Biochemist: A helix on this target carries a phenylalanine, a big aromatic side chain in a stretch crowded with charges. The protein is a thioredoxin-like fold domain-containing protein from Nitidulidae, possibly just one domain of it, and the binder is a nanobody, numbered sequentially along its chain.

The target sequence: MDTLTGCQVLKKDGKLKNAEDILNPKITTVIYLFTAGHVTGRDIVLKTLKKVYHESKRRGGSWEVFFVSSDKSEEAFKAEFFSDKHGNWYALPYNDPRCEELRYKYNISSLPNVVVVRTDGEVVTLNGREDLESIGINVIVTWG

The starting nanobody: EVQLVESGGGLVQAGGSLRLSCVASGITISDHPMAWYRQPPGNERDWVATIVGDFTIYADSVKGRFTVSRDNAKNTLYLQMNSLEPEDTATYYCWDTGNEIWGQGTLVTVSS

In silico complex, binder last:
């Protein structure tokens, strides 16, 4: 939560929004999605996350997803984020310094990676990729 | 009120070409990420292409054969489909990502 203070994030409609406005009181859980368009193995993670995100929104929506790109160009970033593989969530802007801060904070050493945290700072899981791969949509129960 | 109306579908022989149109009202399409999807008979809807500003991206299955474009004066999104294959047979839908609005679709049938 504090990491996104003062950050603007990109919505799938192409517009920037203040992260603080997105993280209103209803949002209790932040999901950081670390990936890039060239990353093999991201498809099943994205497909599953997109399904569970849609289900979360249908249930009243206490989750929000932020894509933290490791794409090597702005064109690659846009091709990844604006494709159908990503759900109707948000991304940090290309080359936003918070991308490196988040990768360092959560010790991101492989891609794709998914980190789930509460807005109060509690880490729900550092192994969200593995959760999505092993139990699929059931993460809606375990991530809470 | 946002409306999207697709047209230009029809029957075409393999190897042929077809141009689909999507006329928008209630929005200015140059301000919105727009996309084309298709639903083959008996299958789920598949993404085809997206346009954001001047940037375009395509699904691998259509890259090099299909071109998305728009005419801002007519508030119309286009899909130019070349070198059509029987696997391209589907109902094609226009999608406004920002408003999450679908058109009603236009059927394309590619005969071998």

How should I read the results?

Structural biologist: All structures and effects on binding here are computed, and none is measured. Each step makes a change to the best design so far and is compared with that design.

Biochemist: The first step is D31L, in the nanobody's CDR1. What does the aspartate touch?

Structural biologist: Nothing I can name, because the starting nanobody has no reliable placement on the target. The change is predicted to be harmful. Trading a charge for a greasy side chain leaves the placement uncertain, so we keep D31.

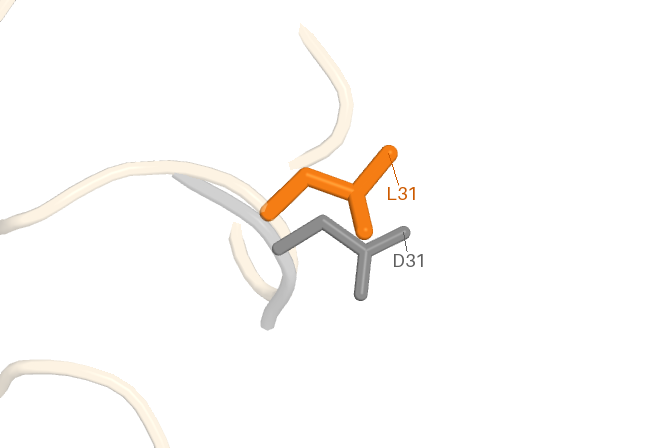
D31L, with no target residue near enough to draw; close-ups show the old side chain in gray, the new one in orange and target residues in blue. The close-ups each come from a single predicted structure, whose polar contacts are dashed; the text goes by what most predictions agree on, which may be fewer bonds.

Biochemist: What about T50V in CDR2, which replaces a hydroxyl with a methyl?

Structural biologist: T50 has no known partner, and the prediction calls this change harmful. Valine is about the same size and less polar, but the complex remains unsettled and offers no explanation.

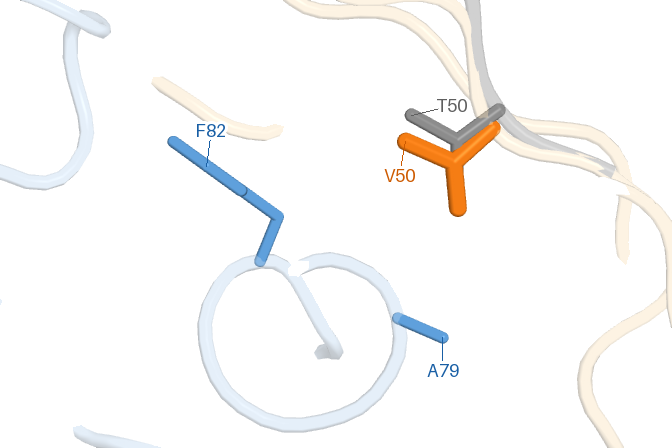
T50V with target A79 and F82, the old binder laid onto the new pose.

Biochemist: G98N puts a polar side chain into CDR3.

Structural biologist: The glycine's contacts are unknown. Asparagine is predicted to be harmful, again without a trustworthy complex. It might restrict the loop, but that is a guess.

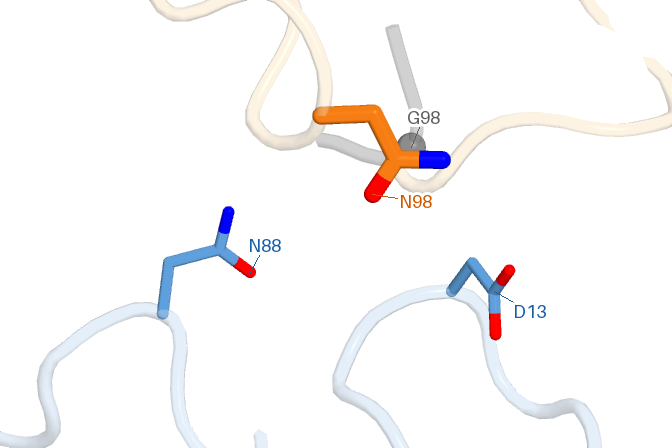
G98N with target D13 and N88.

Biochemist: In CDR2, F55N swaps an aromatic ring for a small amide.

Structural biologist: I can't assign the ring a partner in this design. The swap comes out as harmful in the prediction, and the nanobody still finds no definite position. F55 stays.

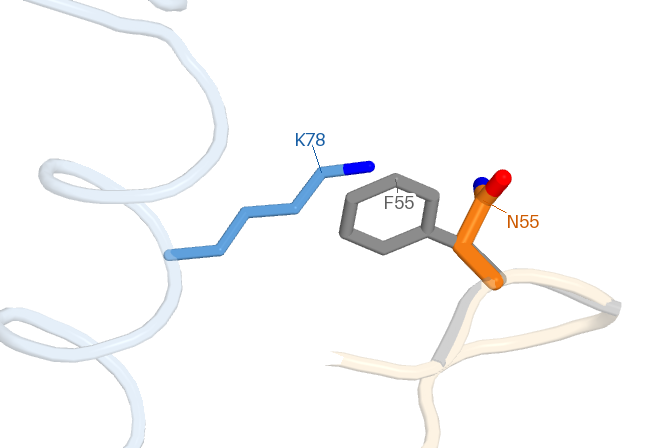
F55N with target K78, the old binder laid onto the new pose.

Biochemist: And that same amide at position 50, T50N?

Structural biologist: Starting from the same unplaced threonine, it is predicted to be harmful. Asparagine can give and accept hydrogen bonds, but no dependable partner emerges for it.

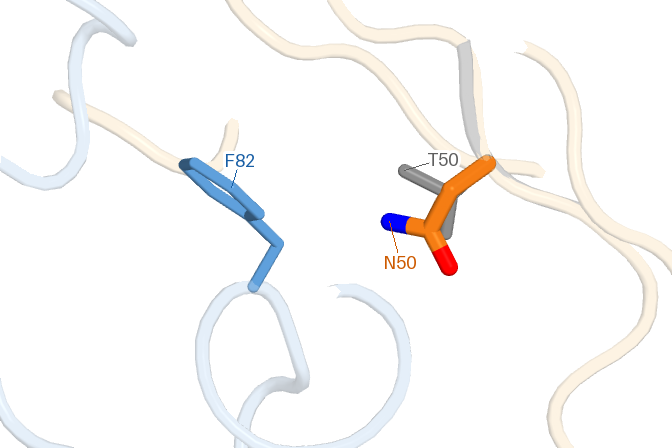
T50N with target F82, the old binder laid onto the new pose.

Biochemist: F55W enlarges the ring at 55.

Structural biologist: The phenylalanine's surroundings are undefined, and tryptophan is expected to be harmful. The extra aromatic surface doesn't settle the docking, so I can't say why.

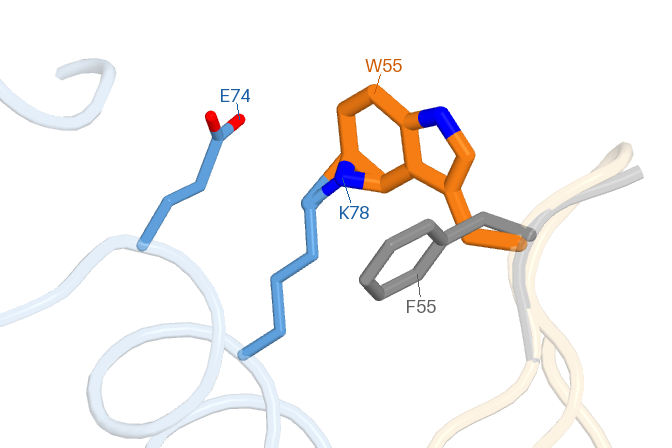
F55W with target E74 and K78, the old binder laid onto the new pose.

Biochemist: I57D brings a negative charge into CDR2.

Structural biologist: I57 has no established contact at this stage. The predicted effect is harmful. Losing nonpolar surface could matter, though the model is too uncertain to show it.

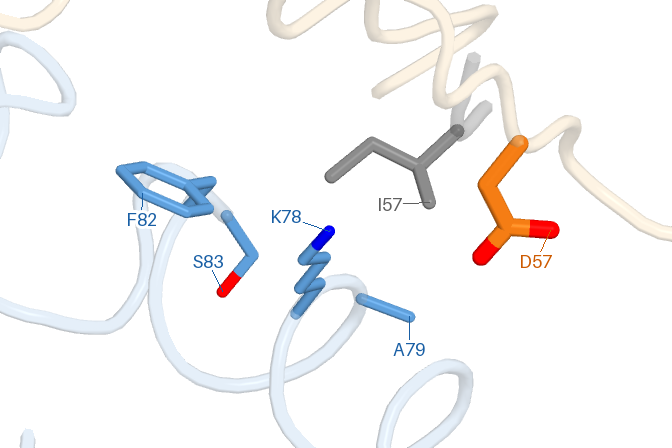
I57D with target K78, A79, F82 and S83.

Biochemist: D31E keeps the charge in CDR1 and adds a methylene.

Structural biologist: D31 still has no identifiable partner. This change is predicted to be harmless, with no real gain either, as one might expect of so conservative a swap. The placement stays vague, and we keep the aspartate.

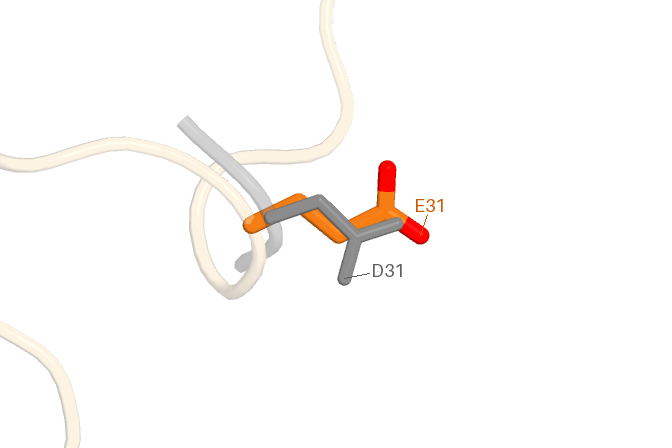
D31E, with no target residue near enough to draw.

Biochemist: What happens with P33L, also in CDR1?

Structural biologist: What the proline touches is unclear here. Harmful is the prediction for leucine. Proline restrains a backbone, so the loop may lose some shape, but there is no firm complex to check that against.

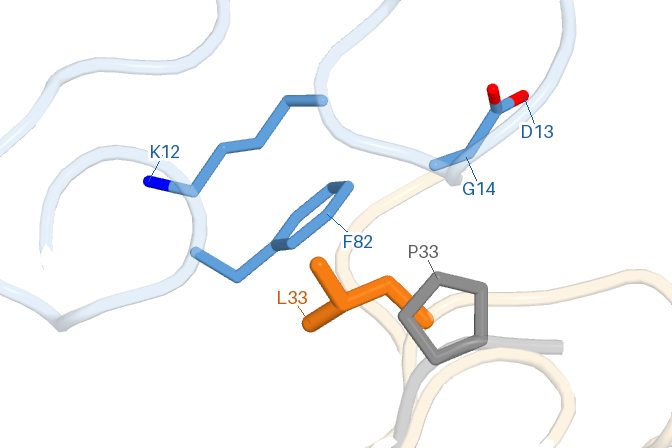
P33L with target K12, D13, G14 and F82.

Biochemist: T50S takes the methyl off the threonine.

Structural biologist: With T50 still lacking a defined neighbour, serine is predicted to be harmful. The smaller side chain gives no clearer picture of an interface.

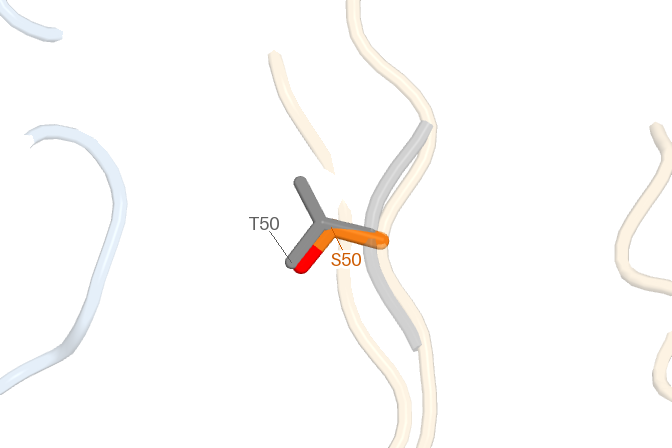
T50S, the old binder laid onto the new pose, with no target residue near enough to draw.

Biochemist: And a charge there, T50D?

Structural biologist: It replaces that same partnerless threonine, and the computed effect is harmful. A carboxylate is costly to bury, but I can't tell where this one would sit.

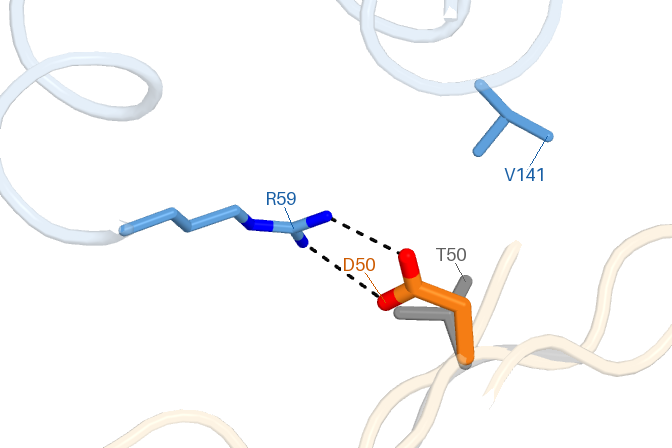
T50D with target R59 and V141, the old binder laid onto the new pose.

Biochemist: I57F stays hydrophobic but goes aromatic.

Structural biologist: I57 has no contact I can vouch for, and phenylalanine is predicted to be harmful. The docking remains unresolved. Neither a charge nor a ring improves on isoleucine, so the starting nanobody is still the best design so far.

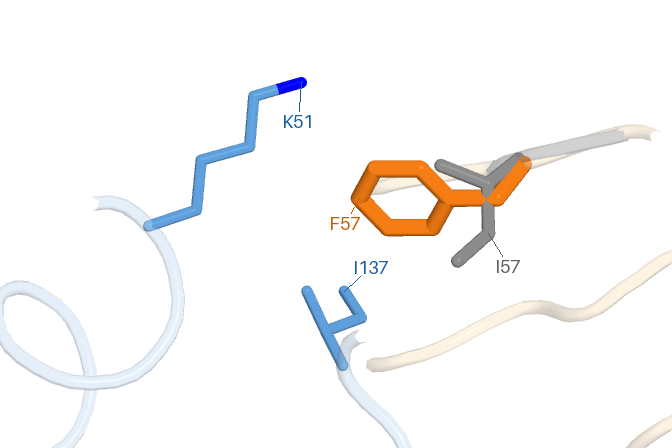
I57F with target K51 and I137, the old binder laid onto the new pose.

Biochemist: T50I keeps threonine's branching and makes the side chain longer and nonpolar.

Structural biologist: The threonine has no assignable contact, and this change is predicted to be helpful. The nanobody now takes a definite position, with I50 resting against A79 on a target helix. An alanine leaves room for a hydrophobic side chain to approach. Since valine fares badly, as do serine, asparagine and aspartate, I infer that the position needs both nonpolar character and enough reach. We carry T50I forward.

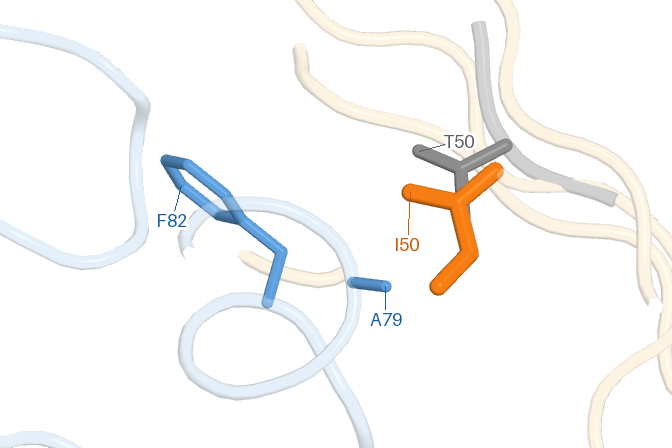
T50I with target A79 and F82, the old binder laid onto the new pose.

Biochemist: On that design, F55G removes a side chain altogether. Does the ring touch anything now?

Structural biologist: It lies against target K78, in the same helix. Removing it is predicted to be helpful, although G55 makes no lasting contact with the target. The contacts don't explain the gain. Perhaps glycine lets CDR2 adopt a backbone shape that phenylalanine, asparagine and tryptophan disfavor, though those last two were tried before I50 was present. F55G joins the best design so far.

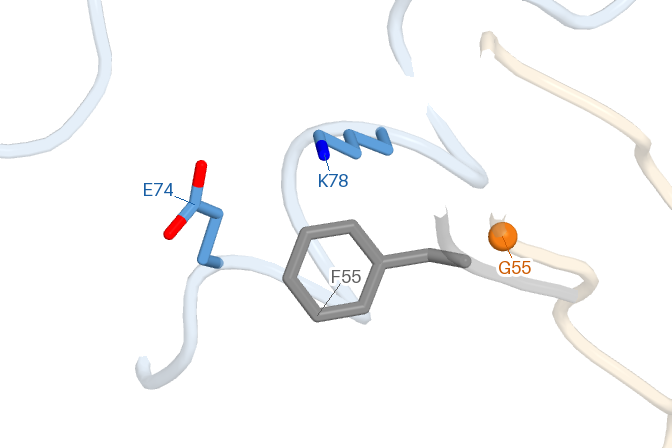
F55G with target E74 and K78.

Biochemist: T97V, in CDR3, turns a hydroxyl into a methyl.

Structural biologist: T97 sits against target K12, in a loop, and F82, that helical phenylalanine. The prediction finds valine helpful. It keeps the same neighbours, so the gain probably comes from a better chemical match: an aromatic ring and the hydrocarbon stem of a lysine suit a methyl more than a hydroxyl. We keep V97.

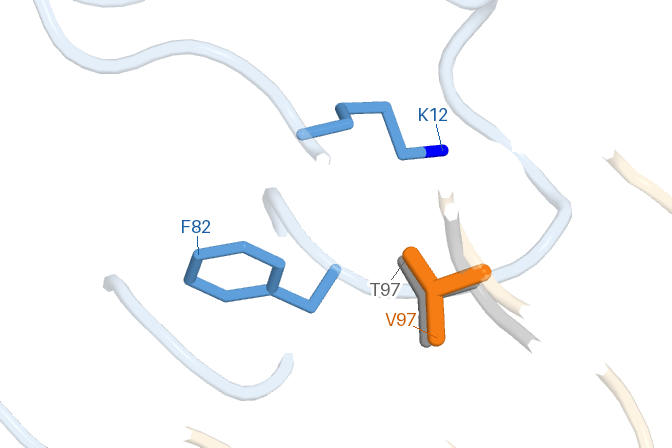
T97V with target K12 and F82.

Biochemist: Next door, G98R adds a long, positive side chain.

Structural biologist: In this design G98 makes a backbone hydrogen bond to target N88. Arginine is predicted to be harmless, but no better. It preserves that bond and leans on target D13, while bringing its charge near the positive K11. The added contact and the repulsion may cancel. Glycine stays in the best design so far.

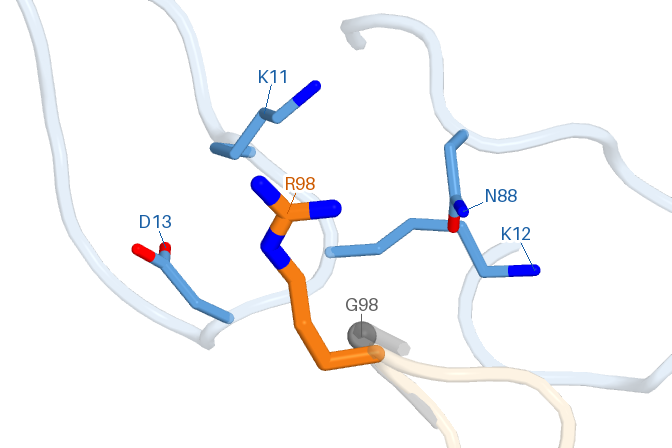
G98R with target K11, K12, D13 and N88.

Biochemist: And G98A, which adds only a methyl?

Structural biologist: Again we start from glycine's backbone bond to N88. Alanine is predicted to be helpful. The bond survives, A98 nestles against D13, and the nanobody's I57 picks up a contact with target A79. A methyl seems to supply the packing without arginine's repulsion, and it may steady the loop. Asparagine's poor showing would fit a preference for something small and nonpolar, although it came in the starting design. We keep A98.

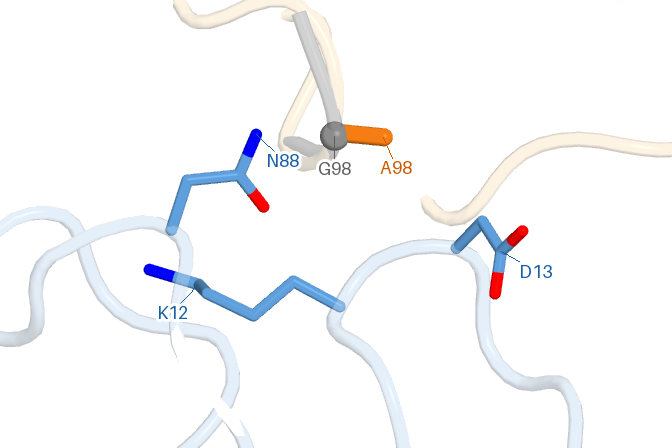
G98A with target K12, D13 and N88.

Biochemist: Which design comes out best overall?

Structural biologist: The one combining T50I, F55G, T97V and G98A. It is predicted to be far better than the start, and its interface is modelled with confidence.

Its sequence: EVQLVESGGGLVQAGGSLRLSCVASGITISDHPMAWYRQPPGNERDWVAIIVGDGTIYADSVKGRFTVSRDNAKNTLYLQMNSLEPEDTATYYCWDVANEIWGQGTLVTVSS

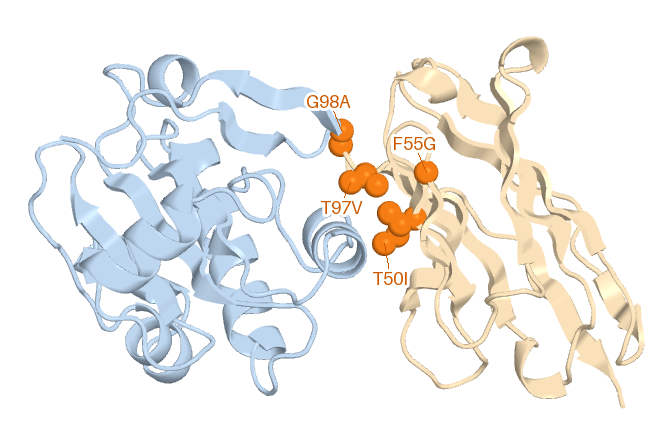
The whole final complex, with the target in pale blue, the binder in pale orange and the side chains that differ from the start as orange spheres.

Biochemist: So what does this target want from a binder?

Structural biologist: The predictions favor nonpolar side chains of well-matched size over the target's helical patch. Target A79 takes the nanobody's W47, I50 and I57, and I57 also reaches E75 and K78. Target F82 is covered by the nanobody's P33, V52 and V97. Along the neighbouring target loop, V97 meets K12, while P33 and A98 meet D13.

Polar contacts complete the modelled interface, with much help from the framework. The nanobody's Y37 hydrogen-bonds to both the side chain and backbone of target D84, W102 lies against D84, and W95 touches S83 and D84. Its K63 forms a salt bridge with target E75, its E100 forms one with target K50, and A98 holds the backbone bond to target N88. Apart from position 98, these residues go unvaried, so their individual worth is unknown.

At the varied positions, the predictions favor isoleucine at 50, glycine at 55, valine at 97 and alanine at 98, with P33 and I57 retained and an acidic residue at 31. They argue against shorter or polar side chains at 50, leucine at 31 or 33, and aspartate or phenylalanine at 57, though those comparisons come from uncertain complexes. They also give no reason to keep a ring at 55 or to put a positive charge at 98, close to the target's K11.